Substitutions in a nanobody against a Tox-REase-3 domain

The target is a Tox-REase-3 domain-containing protein from Actinomycetes.

Target sequence: MKFGNDPSGREFDVVSDEFIGQVKPGGQQLGSAFRNQGKESFEAARATGRKVYYHFDGEPGPGVIDKLYEYSARYGVDVVIDTTPF

Starting nanobody, numbered sequentially along the chain: QVQLVESGGGLVQAGGSLRLSCTASGRTSSIETMAWFRQAPGKERDRVSAIALPNGNTWYHDSVKGRFTISRDNAKNTVYLQMNSLKPEDTAVYYCAAEGIDDDSEGDDYDYWGQGTQVTVSS

All structures and effects on binding described here are a model's predictions, not measurements.

In the first trial, N55L and S105V, applied to the starting nanobody, yield a much looser predicted binder. N55 in CDR2 hydrogen-bonds to the backbone of target R74, and S105 in CDR3 to target N36 and K39. Leucine and valine make only glancing contacts, and their lack of polar side-chain groups probably explains the loss. The starting design remains the reference, the best design so far.

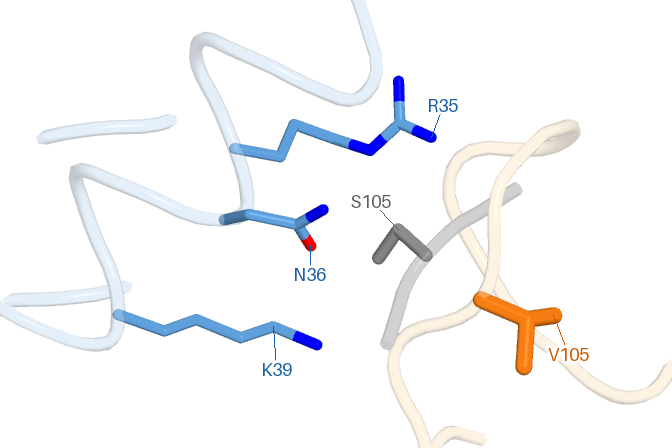
S105V is shown with target R35, N36 and K39, with the old side chain gray, the new one orange and target residues blue. Each close-up shows one of several predicted models, with close polar atoms joined by dashes; some don't hold up in repeat predictions, and the text doesn't count them.

The binder with T33A and D103P should bind more avidly than the reference. In CDR1, A33 gives up threonine's hydrogen bond to target R74 but still packs against it. In CDR3, P103 loses a backbone hydrogen bond to target K39, which instead engages binder E32, E99 and G100. Proline may shape the loop to favor these contacts, though neither substitution is tested alone. Both enter the reference.

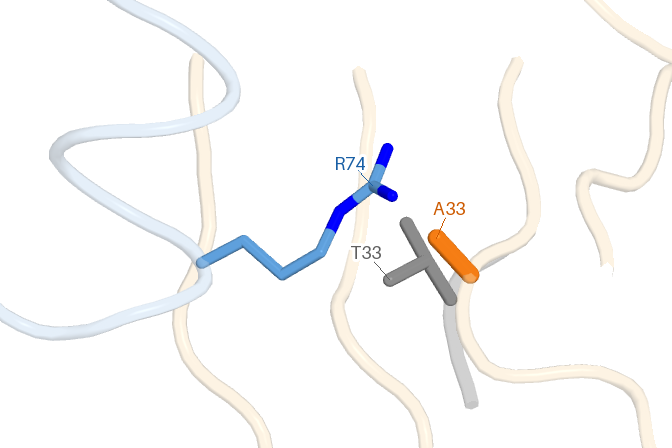
T33A is shown with target R74.

Introduced together, N57S, E99L and Y110R give a predicted affinity that is severely compromised. E99 in CDR3 forms salt bridges with target R35, K39, K67 and R74, whereas leucine only packs against target L30 in a different binding pose. The hydrogen bonds from binder N57 to target A73 and from binder Y110 to target E70 also disappear. Removing an acid and adding a base probably suits this positive surface poorly.

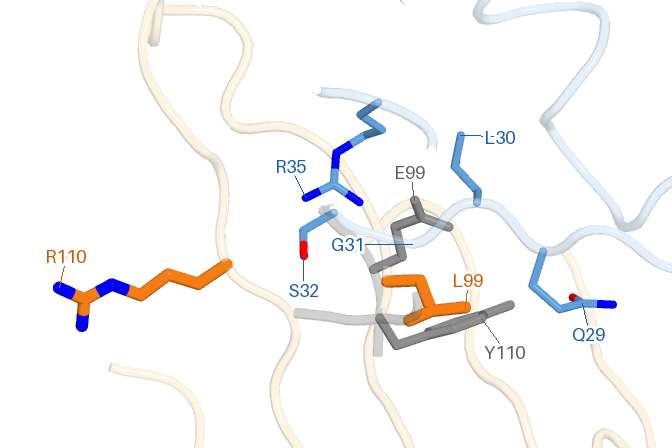
E99L and Y110R are shown with target L30, S32 and R35, with the old binder superposed on the new pose.

The sequence containing A52I and G107P is expected to bind far more loosely. In the reference, A52 in CDR2 lies against target R74, and the backbone of G107 in CDR3 hydrogen-bonds to target R35. The model cannot place the variant with confidence, so it offers no new contacts to compare. Isoleucine may crowd the arginine, or proline may force an unsuitable turn in the loop.

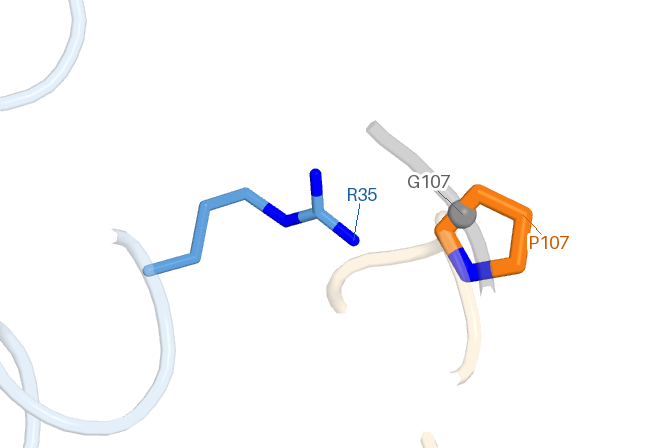
G107P is shown with target R35.

The model suggests that E99V and D109M leave affinity much lower than before. Both remove CDR3 acids: E99 serves the target's cluster of basic residues, and D109 forms a salt bridge with target K67. No reliable binding arrangement emerges, plausibly because hydrophobic side chains cannot balance those charges.

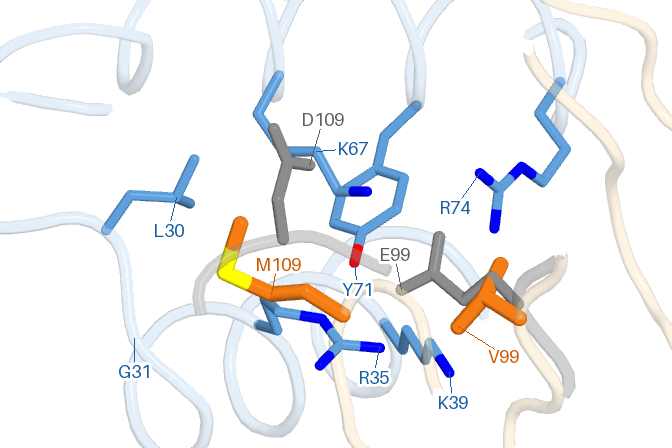
E99V and D109M are shown with target R35, K39, K67 and R74, superposed on the reference pose.

A33E, I101Q and P103E, applied to the reference, yield a far weaker predicted binder. A33 packs against target R74, while I101 and P103 in CDR3 only brush target K39 and N36, respectively. The variant's placement is uncertain. Glutamate may be too large at position 33, or the loop may miss its proline; added negative charge is evidently not enough.

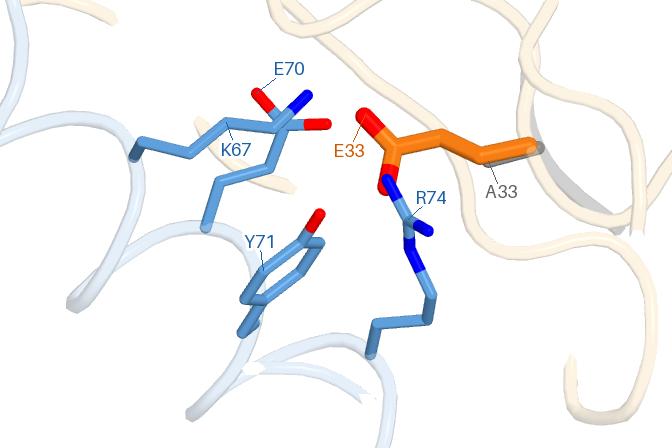
A33E is shown with target K67, E70, Y71 and R74, superposed on the reference pose.

The binder with I101L and D111Y should bind much less avidly than the reference. In CDR3, D111 forms a salt bridge with target R35 and I101 grazes target K39, but neither replacement keeps a consistent contact. Binder D108 and D109 gain salt bridges, while binder E32 loses its links to target K39 and R74. Losing the aspartate may unsettle the wider charge network.

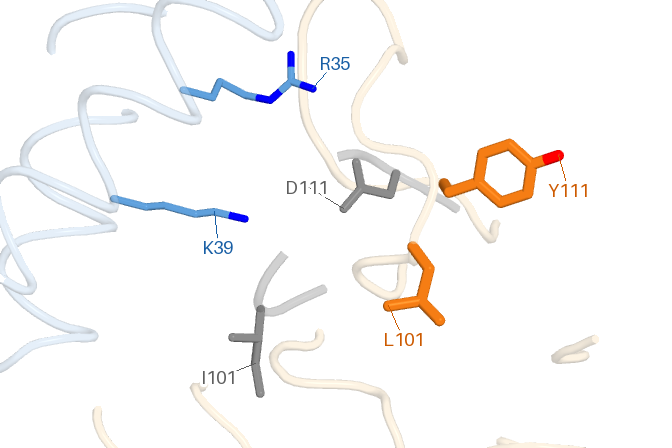
D111Y and I101L are shown with target R35 and K39.

G100K and Y110F give a sharply reduced predicted affinity. The backbone of G100 in CDR3 hydrogen-bonds to target K39, and Y110 both packs against and hydrogen-bonds to target E70. The variant has no dependable modelled pose. Lysine would bring positive charge near target K39, and phenylalanine lacks tyrosine's hydroxyl, so either could be responsible.

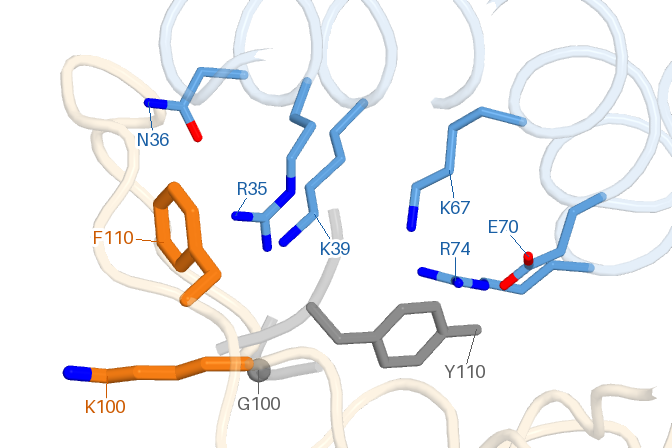
Y110F and G100K are shown with target R35, K39 and E70, superposed on the reference pose.

The sequence containing G100Y, S105G and Y110Q is predicted to bind far more loosely. None of the new CDR3 residues stays in contact with the target. The bonds from binder G100 to target K39 and from binder Y110 to target E70 are lost, along with S105's light contact with target S32 and R35. Glutamine is polar, but probably cannot replace the packing of an aromatic ring.

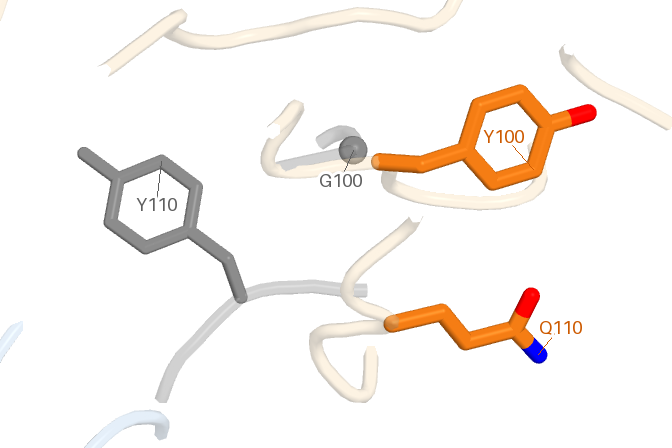
Y110Q and G100Y are shown with the old binder superposed on the new pose and no target residue close enough to draw.

The model suggests that E106D and Y110H leave affinity lower than before. E106 in CDR3 only skims target S32, and the shorter aspartate has no lasting contact. H110 retains a ring but merely brushes target K67 and E70, without tyrosine's hydrogen bond. That lost interaction is the likelier cause.

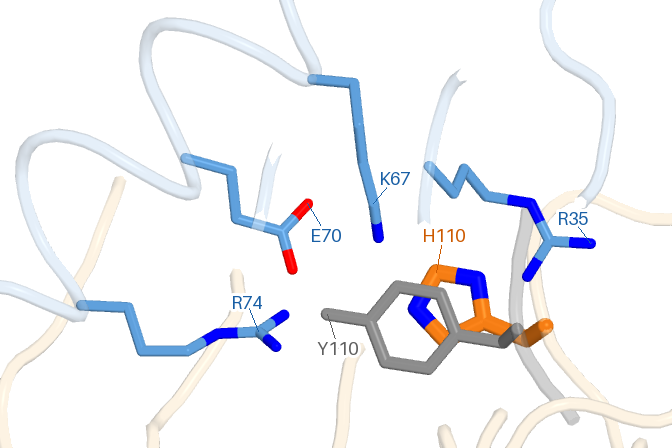
Y110H is shown with target R35, K67, E70 and R74.

A52W and G107N yield a much looser predicted binder. Locally, little changes: W52 still packs against target R74, and the N107 backbone still bonds to target R35. However, binder E32 loses its salt bridges to target K39 and R74, and binder E99 loses its bridge to target K67. The bulky tryptophan may disturb the fit, in keeping with the trial containing A52I.

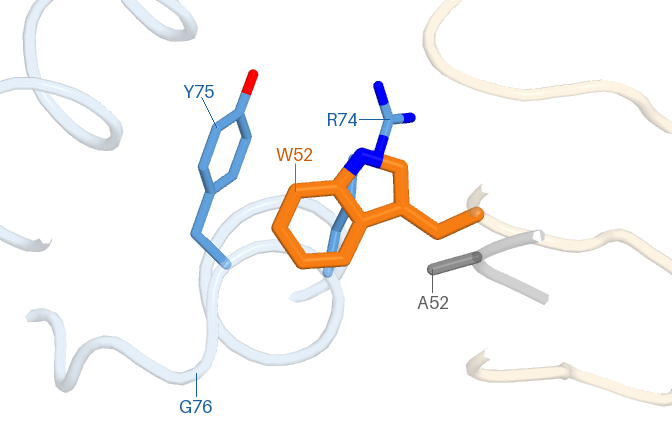
A52W is shown with target R74, Y75 and G76.

The binder with A50W, G100K and Y110K should bind far less avidly than the reference. A50 in CDR2 and Y110 both lie against target E70, while G100 bonds to target K39. The model finds no convincing placement for the variant. Tryptophan may not fit alanine's space, and the lysines could be repelled by the target's basic residues.

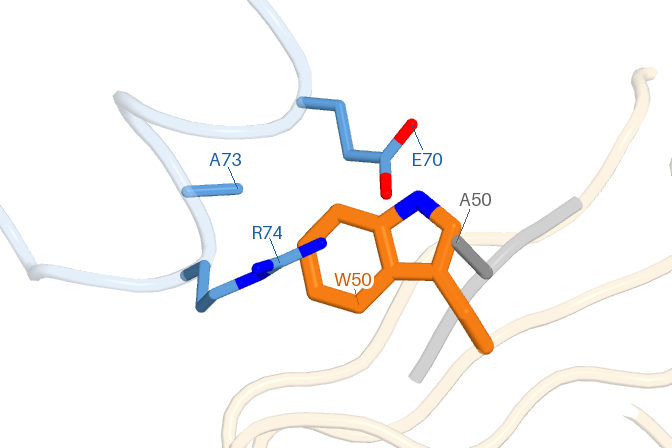
A50W is shown with target E70, A73 and R74.

Introduced together, N55Y and Y110H give a greatly diminished predicted affinity. Y55 packs against target R46 in place of asparagine's hydrogen bond to the target R74 backbone, and H110 again fails to bond to target E70. The drop is larger than when Y110H accompanies E106D, which suggests that tyrosine at position 55 adds a cost of its own.

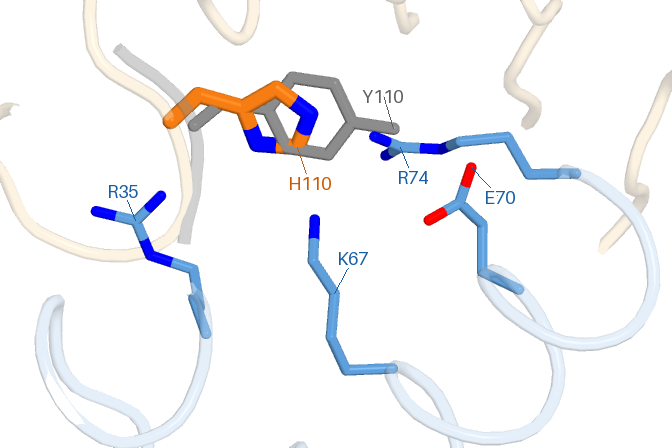
Y110H is shown with target R35, K67, E70 and R74.

The sequence containing E32D, G100L and G107D is expected to bind more tightly. D32 in CDR1 keeps the salt bridges to target K39 and R74. L100 and D107 lose the glycines' backbone bonds to target K39 and R35 and touch the target only lightly, and binder E99 loses its bridge to target K39. Elsewhere, framework R47 gains a hydrogen bond to the target G63 backbone, binder N57 packs against target R74, and binder P103 against target S32. The benefit may come from this resettling, since the substituted residues' own contacts do not explain it. All three substitutions join the reference.

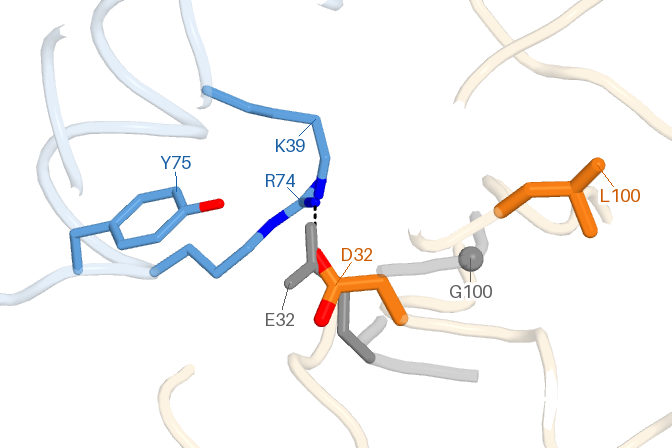
E32D and G100L are shown with target K39, R74 and Y75.

The model suggests that T58S, D109H and Y110S leave affinity far lower than before. Position 58 in CDR2 grazes target A73 with either side chain. H109 and S110, however, lose their hold on the target, including the salt bridge to target K67 and the hydrogen bond to target E70, and the binder shifts. These neighboring CDR3 positions appear to anchor the pose.

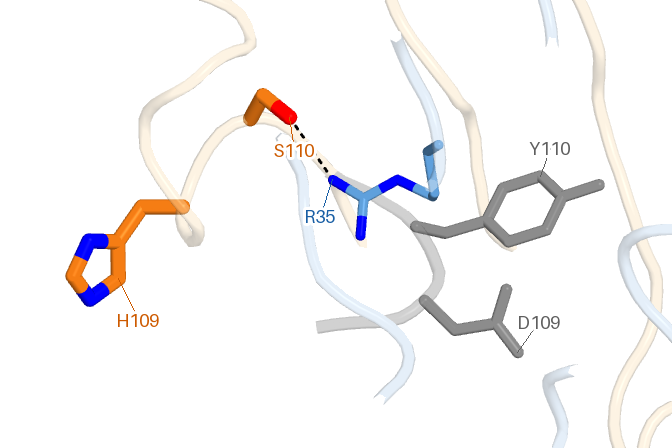
D109H and Y110S are shown with target R35, with the old binder superposed on the new pose.

S105H and D109S yield a looser predicted binder. H105 keeps a backbone bond to target R35 but loses the one to target S32. S109 preserves the packing against target L30 and the backbone bond to target K67, but loses the salt bridge and the bond to target R35. Serine thus seems to fill aspartate's place only in part.

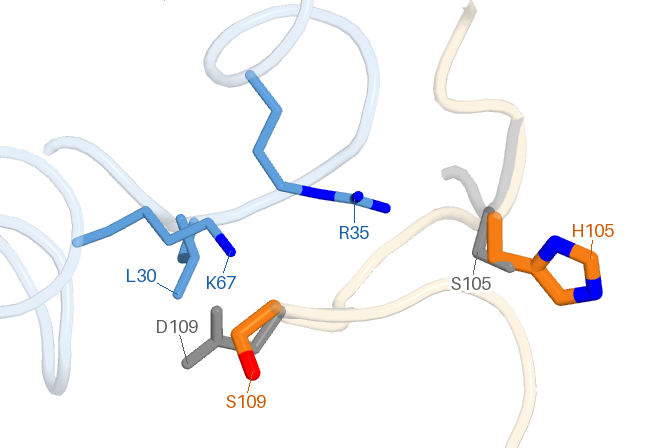
D109S and S105H are shown with target L30, R35 and K67.

The binder with N57Y and P103N should bind much less avidly than the reference. Y57 packs against target A73, R74 and G76, but lacks asparagine's bonds to the target backbone. P103 rests against target S32, R35, N36 and K39, whereas N103 offers only a hydrogen bond to target R35. Binder E99 regains its bridge to target K39 as binder D32 loses its own. The new contacts apparently cannot replace proline's fit and the CDR2 hydrogen bonds.

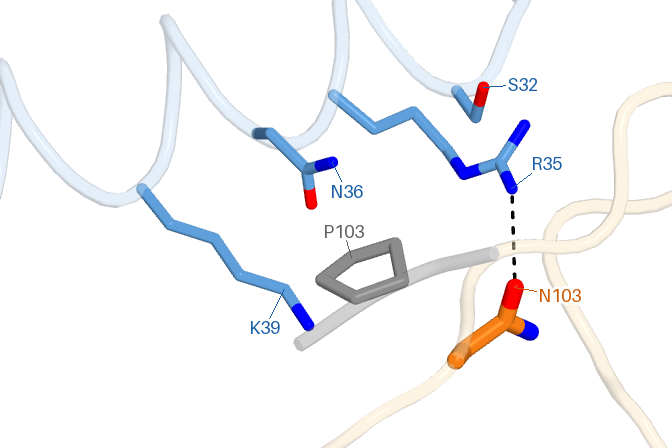
P103N is shown with target S32, R35, N36 and K39.

Introduced together, N55D and E106P give a predicted affinity that is improved. D55 trades the bond to the target R74 backbone for a salt bridge with target R46, which neither leucine nor tyrosine can form. P106 loses a backbone bond to target S32 but may stiffen CDR3. Target K39 regains its bridge to binder E99 and bonds to the backbone of binder L100, although binder R47 and N57 each give up a hydrogen bond. Either substitution may contribute, and both are retained.

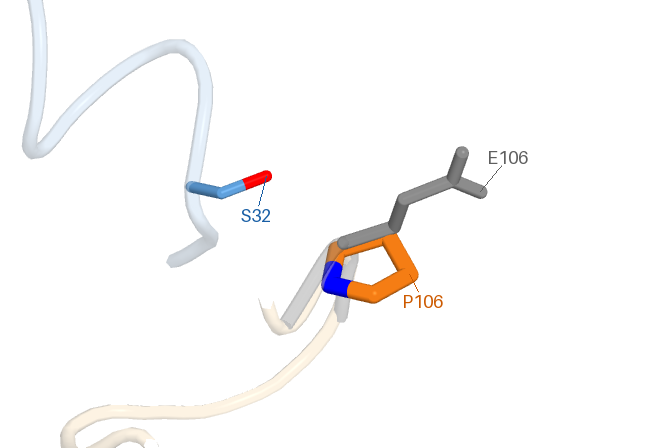
E106P is shown with target S32.

The best design overall carries E32D, T33A, N55D, G100L, D103P, E106P and G107D. It has a confidently modelled interface and is predicted to bind far better than the starting nanobody.

Final sequence: QVQLVESGGGLVQAGGSLRLSCTASGRTSSIDAMAWFRQAPGKERDRVSAIALPDGNTWYHDSVKGRFTISRDNAKNTVYLQMNSLKPEDTAVYYCAAELIDPDSPDDDYDYWGQGTQVTVSS

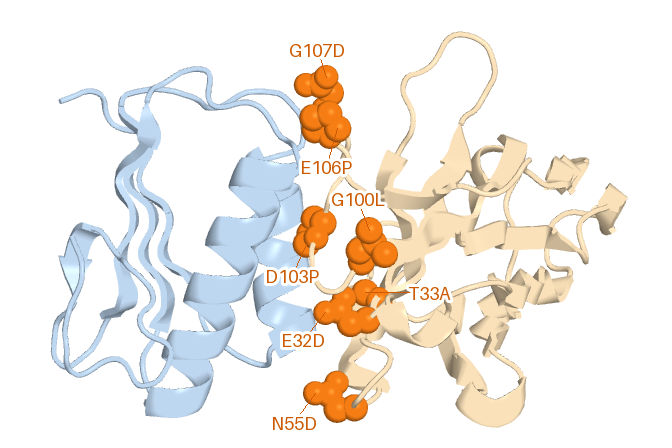
The final complex is shown with the target pale blue, the binder pale orange and side chains that differ from the start as orange spheres.

The predictions favor a binder that meets the target's basic, largely helical face with well-placed acids. Binder E99 is central, pairing with target R35, K39, K67 and R74. Around it, binder D32 pairs with target K39 and R74, D55 with target R46, D109 with target K67, and D111 with target R35. The acidic target E70 is served by binder Y110, with its ring and hydroxyl, and by a salt bridge from framework R47, with binder W59 packing alongside.

The models also favor alanine at binder positions 33, 50 and 52, where the fit against target E70 and R74 appears close, and asparagine at 57 to bond to the target backbone. In CDR3, they favor proline at 103 against the helix bearing target S32 to K39, and accommodate leucine at 100, proline at 106 and aspartate at 107. They argue against removing the CDR3 acids at 99, 109 and 111, replacing Y110, enlarging the alanines, or adding positive charge to CDR3. Because every trial combines substitutions, these preferences are inferences from the pattern of results.